Designing a minibinder against a Rhizoctonia solani BTB/POZ domain protein

This site poses a problem of mixed chemistry. Its greasy side chains offer a binder something to bury, but they lie among acids, amides and lysines that pay a price for losing water unless they find polar partners. The target is a BTB/POZ domain protein from Rhizoctonia solani AG-3, and the binder has 77 residues. All structures and binding outcomes here are predictions from modelled interfaces, not measurements.

Target sequence: MLSTEPDSTLFHPPTGGDLTLRASDGTEFKVHSLLLHIASSVFADMFQVGTNNHRVVDLAEDSQTLSLMLEHIYPVKSPTIDSFDKLESCLTVAQKYDIKGMMGNLDAELRCGAKSELVAGDPLRACVLADSFGLSEAGKVLARLVDWKTQLLTPEALTRLRTFPVEYVI

Starting binder: MRLKRYSELVFRLGDSDLERKVDKIFDRQMRRLRKQKADDYYWRYSRDGDGVVLEFRYGFPRSPVRYRFRFEFRRRD

Predicted complex (target, then binder):
Amino acid sequence: MLSTEPDSTLFHPPTGGDLTLRASDGTEFKVHSLLLHIASSVFADMFQVGTNNHRVVDLAEDSQTLSLMLEHIYPVKSPTIDSFDKLESCLTVAQKYDIKGMMGNLDAELRCGAKSELVAGDPLRACVLADSFGLSEAGKVLARLVDWKTQLLTPEALTRLRTFPVEYVI
Amino acid sequence: MRLKRYSELVFRLGDSDLERKVDKIFDRQMRRLRKQKADDYYWRYSRDGDGVVLEFRYGFPRSPVRYRFRFEFRRRD
């Protein structure tokens, strides 16, 4: 049994933050409201109608998801997305808060998917995910990586394809 | 899709500057959601002391995920 040494891989914003985001797990991030305002039309509108007091904003996302979101917003090296759960969390938060820069970066990474071990390992899953978040061009690129002969014979793939645009297959 | 509470609250605020701010944010967010092709969207206003809370709920096609967020409008000081 190994102790659970907390090695925080969470993003730590630079000092000088004027706003606290509180994750669903209680973790707090002291952030710079201007950066969120610039990155997200949802946060921009949210901050335009608030008071001038320091405040804590409770968000539904857990600390890992908020950390990934902040790493995409802040001018730092983008985080490595090494699982489909992380990828979906990033796409979800980018869509929820209308973070166009983050969505654009994720779109670009998906379009270069042949060079990603994650995407190359399951291009159908990546294709379905991209399509469900409205990244139709990434979906078309990813669809070219899918072995459709093998996939069309599996019950799991057929279930996914019921709502999937046929033009990706052709 | 329903919403009579919204219209009653808006008409009864009695603060034209606050109503203008609510309408501005509402229109901008609705325009965004339509551009993003969101579906199942629903909004609601509620009174919160001398202010207003506007809540949005929405989703997107092919995703079971439903989003919710709130805008809290307060008087300017």

At the start, the binder's first helix presents Arg28 and Gln29 to the target's Asp45, and Arg32 and Gln36 to its Asp98. The binder's third strand lays Tyr67, Phe69, Phe71 and Phe73 across the target's helices, while a loop carries Phe60 and Arg62. Every substitution is in the binder, and each variant is built on, and compared with, the best design so far.

1. Does F60Q/P61H make this a better binder? No, it is predicted to be a worse one. In the binder's loop, Phe60 rests against the target's Gln95 and Pro61 grazes its Ser132. The variant cannot be placed reliably, so its contacts are unknown. Giving up an aromatic ring and a backbone-stiffening proline may unsettle the loop, but their effects cannot be separated. The starting design stays.

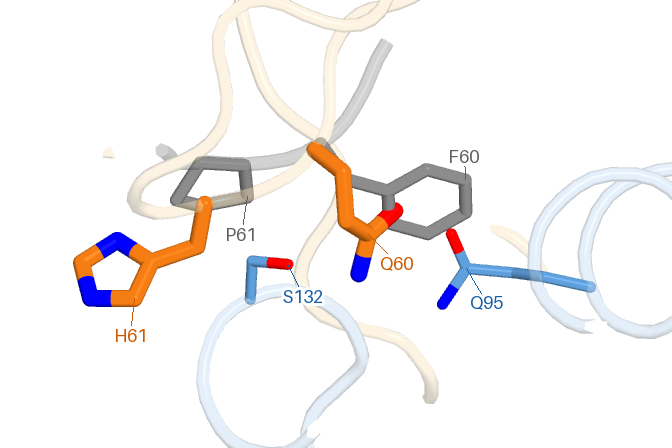
F60Q/P61H near the target's Gln95 and Ser132, with old side chains gray, new ones orange and target residues blue. Each close-up shows one of several predicted models, with close polar atoms joined by dashes; the text follows the consensus of the predictions, so the two can differ.

2. How would you characterise the effect of R28Y/R62I? Unfavourable: predicted binding suffers. The binder's helical Arg28 forms a salt bridge with the target's Asp45 and a hydrogen bond to Gln48. Its loop residue Arg62 pairs with the target's Asp131 and leans on Pro165. Neither tyrosine nor isoleucine can replace a positive charge, though with no dependable pose and both changed together, we cannot say which loss matters. Both are dropped.

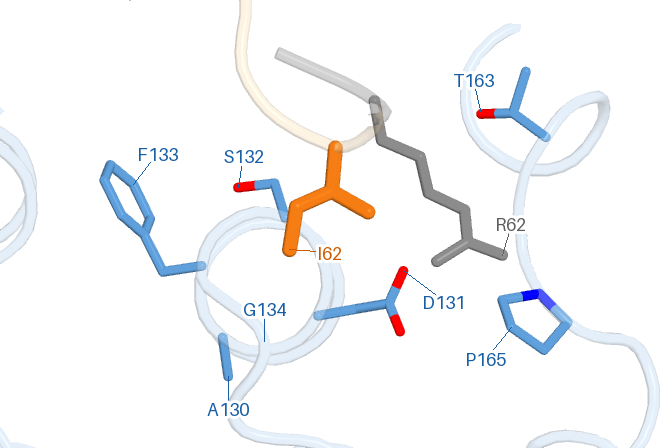
R62I laid onto the earlier design's pose, near the target's Asp131, Ser132 and Pro165.

3. Does E72D raise, lower or preserve binding? It roughly preserves it, in the prediction. The binder's Glu72, on the third strand, only brushes the target's Val49 and Gly50, and Asp72 still brushes Val49. Shortening a peripheral side chain while keeping its charge apparently changes little. Glu72 stays.

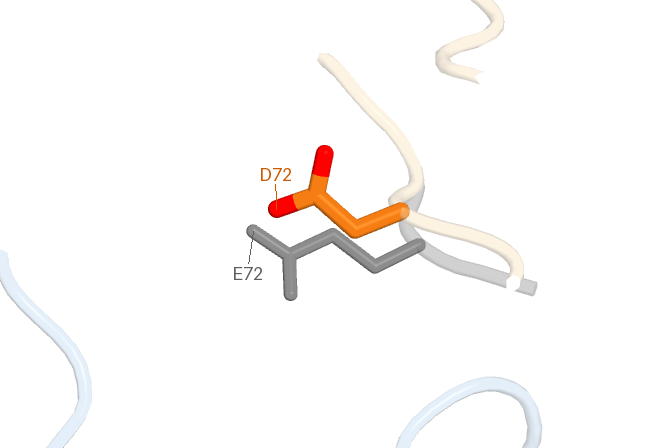
E72D, with no target residue close enough to be drawn.

4. What is your verdict on R32S: a help, a hindrance or neither? A large hindrance to predicted binding. Arg32 reaches from the binder's helix to lie against the target's Asp98, and with serine no trustworthy pose emerges. The likely reason is that serine has neither the length nor the positive charge to complement that acid. As a lone substitution, this ties the loss to position 32, and the arginine is retained.

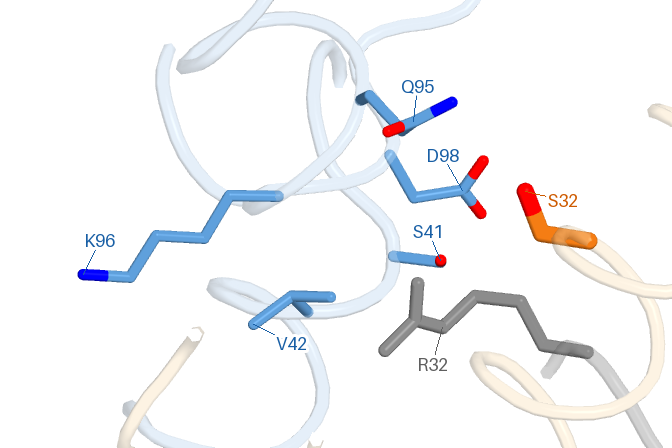
R32S, with the target's Ser41, Val42, Gln95, Lys96 and Asp98.

5. Before V22L/R62H goes on an order sheet, does it hurt binding? No, it is predicted to help. In the binder's helix, Val22 has no lasting target contact, while the longer Leu22 just reaches the target's Val49. In the loop, His62 gives up the arginine's contacts with the target's Asp131 and Pro165 and finds no stable replacement.

The pose also shifts. The binder's Arg32 now forms a salt bridge with Asp98, and its Gln29 and Tyr58 hydrogen-bond to the target backbone at Ser41 and Gln95 respectively, although Phe71 leaves Asp45. The better seating may outweigh the lost Asp131 bridge, but neither substitution alone can be credited. Both are carried forward.

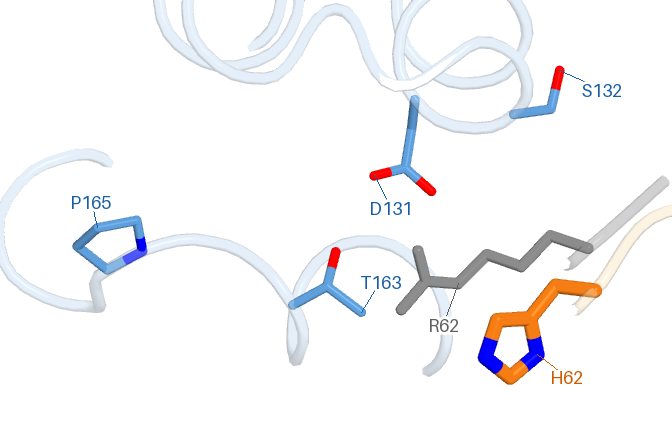
R62H, with the target's Asp131, Ser132, Thr163 and Pro165.

6. Does L18V/R32T make this a better binder? No, the prediction is for a far worse one. Both positions are on the binder's helix, where Leu18 covers the target's Val49 and Arg32 pairs with its Asp98. The variant has no reliable placement. Threonine, like serine earlier, is short and uncharged, which suggests the same problem at Asp98. Valine's shorter reach may add to it. Neither is kept.

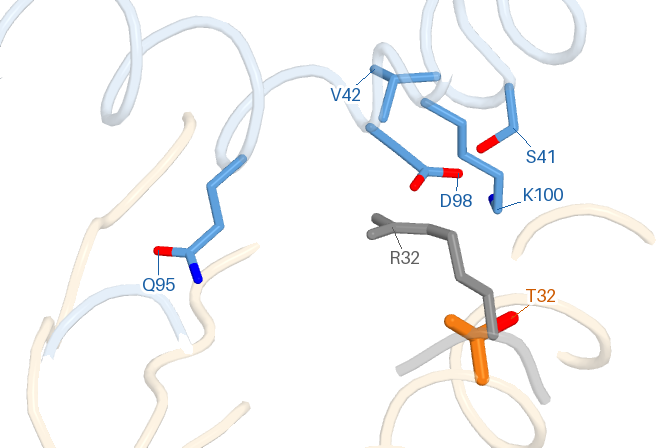
R32T laid onto the earlier design's pose, near the target's Ser41, Asp98 and Lys100.

7. What effect does K21R have? A neutral one: predicted binding is essentially unaltered. The binder's helical Lys21 skims the target's Gln48 and Val49, whereas Arg21 donates a hydrogen bond to the backbone of Gln48. A bond at the edge of an interface may do little more than replace one with water. Lys21 stays.

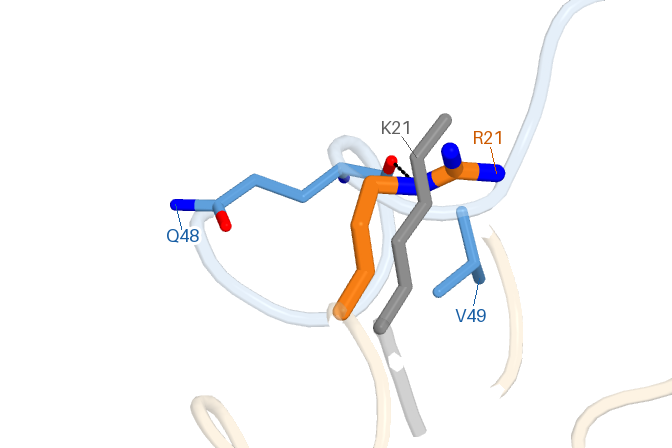
K21R beside the target's Gln48 and Val49.

8. Does Y67H raise, lower or preserve binding? It raises predicted binding. On the binder's third strand, Tyr67 lies against the target's Thr92, Gln95 and Lys96 and hydrogen-bonds to Gln95. His67 does the same with a smaller ring.

The gains appear nearby. The binder's Ser63 hydrogen-bonds to the backbone of the target's Ser132, Val65 meets Phe133, and the backbone of Arg68 bonds to Lys96. Perhaps the compact ring lets the loop and strand settle closer. His67 joins the best design so far.

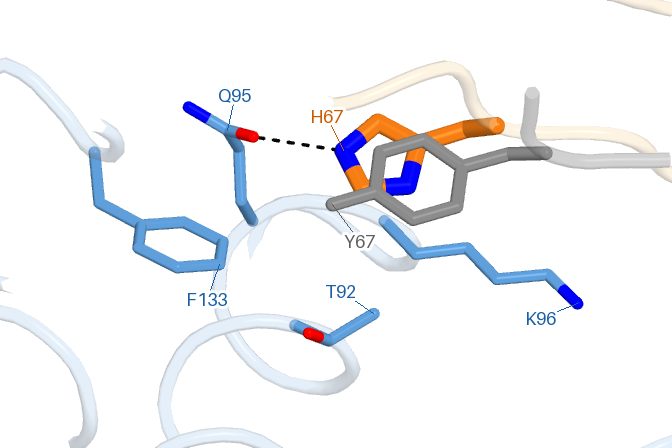
Y67H among the target's Thr92, Gln95, Lys96 and Phe133.

9. Is D50K/F69Y a help, a hindrance or neither? A help, according to the prediction. The binder's loop position 50 makes no sustained target contact as either aspartate or lysine. On the third strand, Phe69 sits against the target's Val42, Lys96 and Tyr97. Tyr69 instead lies against Thr92, Gln95 and Lys96 and hydrogen-bonds to Gln95, the role position 67 held before.

The pose moves accordingly. The binder's Phe60 leaves Gln95 for the target's Phe133 and Gly134, and Tyr58 trades its hydrogen bonds to the target backbone for packing against Gln95. The new hydroxyl plausibly favours this more polar berth, though the charge reversal at position 50 could also contribute. Both are carried forward.

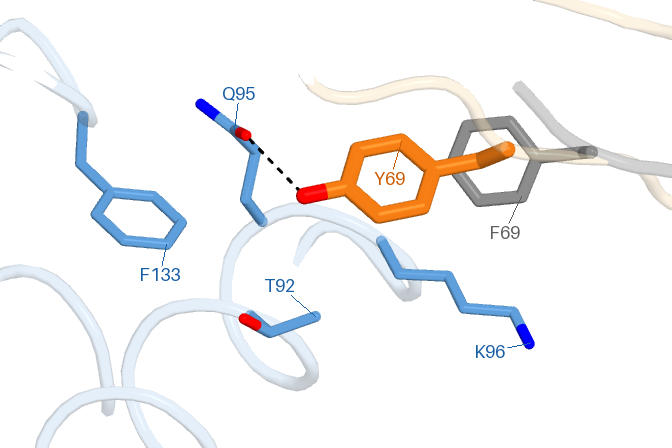
F69Y with the old binder laid onto the new pose, beside the target's Thr92, Gln95, Lys96 and Phe133.

10. Before you order F60R/F73V, does it hurt binding? Yes, predicted binding suffers greatly. The binder's loop residue Phe60 rests on the target's Phe133 and Gly134, and its strand residue Phe73 now spans Asp45, Met46 and Val49. No convincing pose is found for the variant. Arginine is charged and valine is small, so either could leave nonpolar surface poorly covered. Both phenylalanines stay.

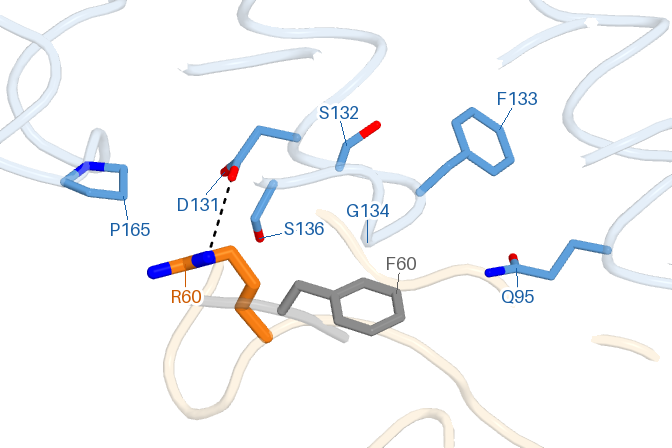
F60R near the target's Asp131, Phe133 and Gly134.

11. Does I25V/F60R give a better binder? No, a much worse one is predicted. The binder's helical Ile25 touches the target's Asp45 and Val49, but the shorter Val25 reaches only Asp45. Arg60 abandons Phe133 and Gly134 for a salt bridge with Asp131. The binder also loses Arg28's hydrogen bond to Gln48, Ser63's contact with Ser132 and the bond from Arg76's backbone to Thr51. The new ion pair seems poor compensation, and the variant is set aside.

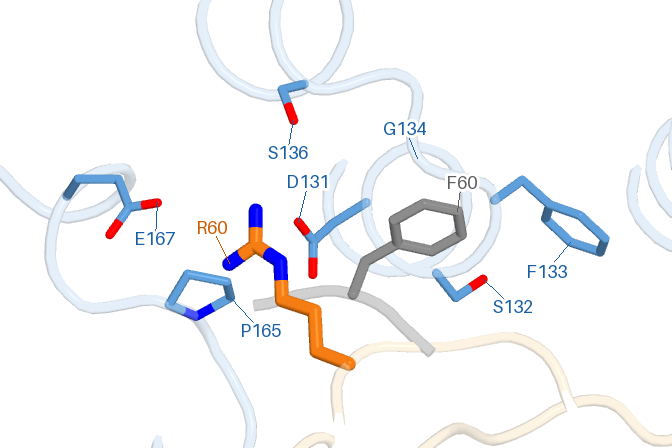
F60R, with the target's Asp131, Ser132, Phe133 and Gly134.

12. How would you describe the effect of F60R/E72P? Strongly unfavourable for predicted binding. The binder again loses the ring that covers the target's Phe133 and Gly134. Glu72 has no persistent target contact, but proline lacks the backbone NH that strands use to pair. With the pose uncertain, either change could be responsible, and neither is adopted.

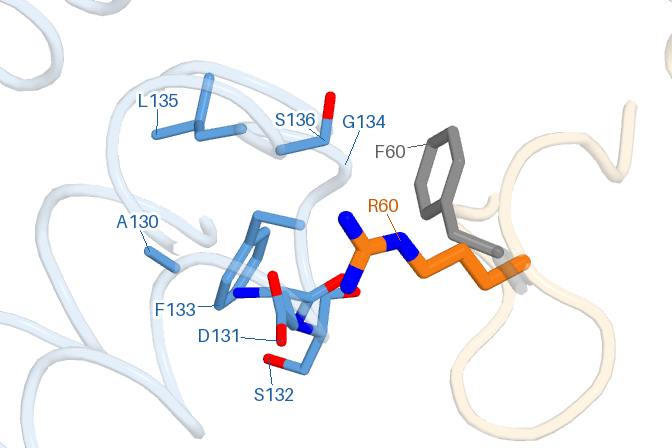
F60R laid onto the earlier design's pose, near the target's Asp131, Phe133 and Gly134.

13. Does D27A/F60R raise, lower or preserve binding? It lowers it sharply in the model. The binder's helix position 27 stays clear of the target as aspartate or alanine. Arg60 again swaps Phe133 and Gly134 for the Asp131 salt bridge, and the Ser63 contact with Ser132 and the Arg76 backbone bond to Thr51 disappear. Since alanine generally suits helices, Arg60 is the likelier cause, although it is not tested alone. The best design so far stands.

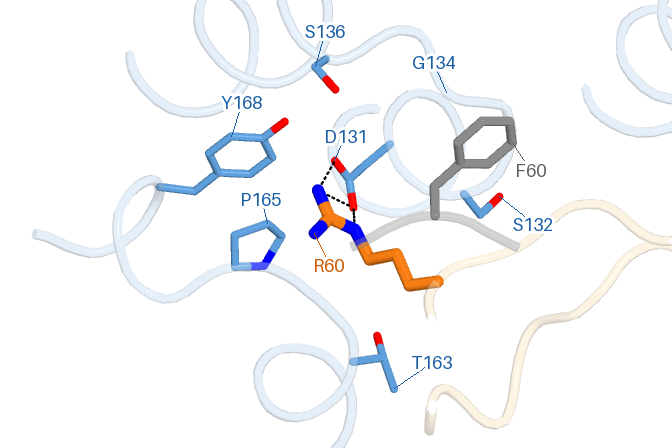
F60R, with the target's Asp131, Ser132 and Gly134.

14. What is your verdict on E72P by itself? A major hindrance to predicted binding. The binder's Glu72 holds no steady contact with the target, yet the proline variant cannot be positioned with confidence. Aspartate was tolerated here earlier, so the probable cause is backbone distortion between the binder's Phe71 and Phe73, both interface residues. This substitution could by itself account for the F60R/E72P result. Glu72 stays.

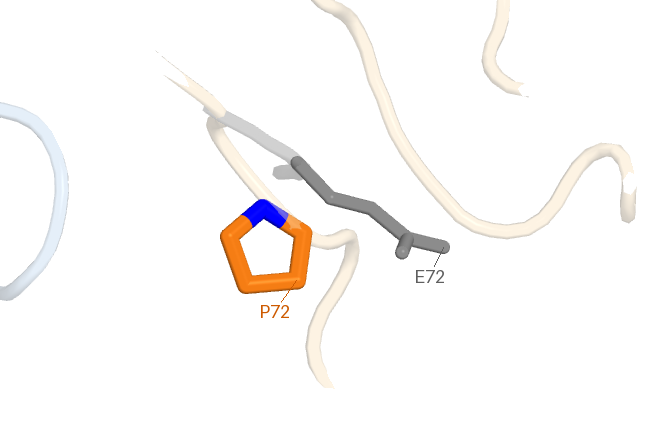
E72P laid onto the earlier design's pose, with no target residue close enough to be drawn.

15. Before R70I is ordered, does it hurt binding? Yes, predicted binding falls steeply. On the binder's third strand, Arg70 only grazes the target's Lys96, and Ile70 only grazes Met46, but the pose shifts. The binder's His67, Tyr69 and Phe71 move onto Lys96, Val42 and Asp45 respectively, resembling the starting arrangement. Meanwhile Phe60 loses Phe133 and Gly134, and Ser63 loses Ser132. The faint contacts at position 70 do not explain why it moves. Arg70 is retained.

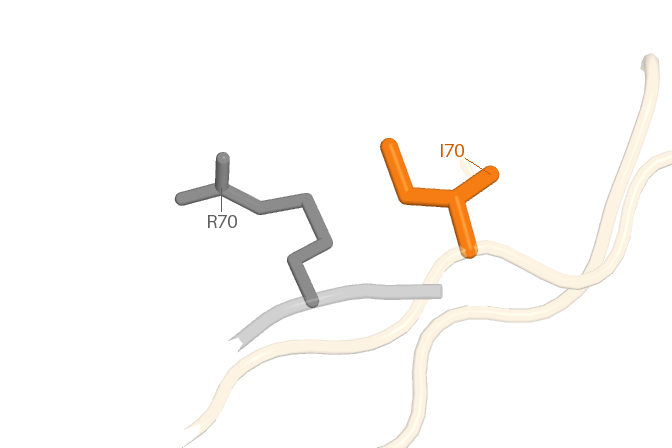
R70I with the old binder laid onto the new pose, and no target residue close enough to be drawn.

The best design overall comes from variant 9. It carries V22L/D50K/R62H/Y67H/F69Y and is predicted to bind far better than the start, with a confidently modelled interface.

Final binder: MRLKRYSELVFRLGDSDLERKLDKIFDRQMRRLRKQKADDYYWRYSRDGKGVVLEFRYGFPHSPVRHRYRFEFRRRD

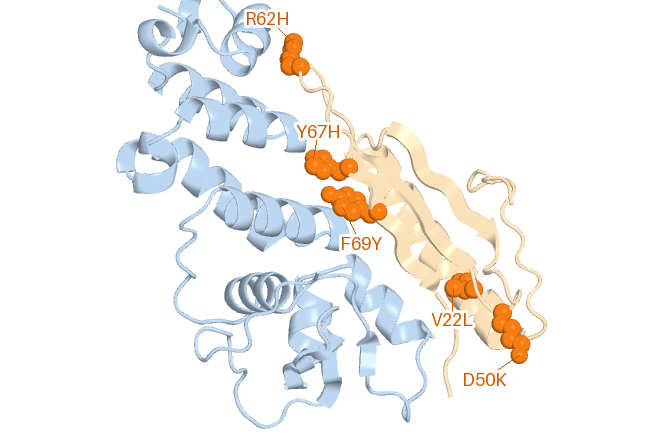
The final complex, with the target pale blue, the binder pale orange and side chains that differ from the start as orange spheres.

What does this target want? The predictions favour a helix that meets its acids with long polar side chains: Arg28 and Gln29 at the target's Asp45, and Arg32 and Gln36 at its Asp98. Arg32 has the most direct support. On the same helix, Leu18 and Ile25 supply aliphatic cover for the target's Val49.

Alongside, they favour a row of rings. The binder's Phe71 and Phe73 cover the target's Val42, Met46, Val49 and Tyr97, Tyr69 offers a hydrogen bond to Gln95, and a compact His67 bonds to the backbone of Ser132 and touches Phe133. In the loop, Phe60 lies over the target's Phe133 and Gly134.

The predictions argue against short, neutral residues at binder position 32, proline at 72 and isoleucine at 70. They also disfavour every variant that trades Phe60 for arginine, even when it gains a salt bridge to Asp131. Conservative changes at the rim make little difference, while the predicted gains come with closer or altered seating of neighbouring residues, so judge each substitution by the whole interface.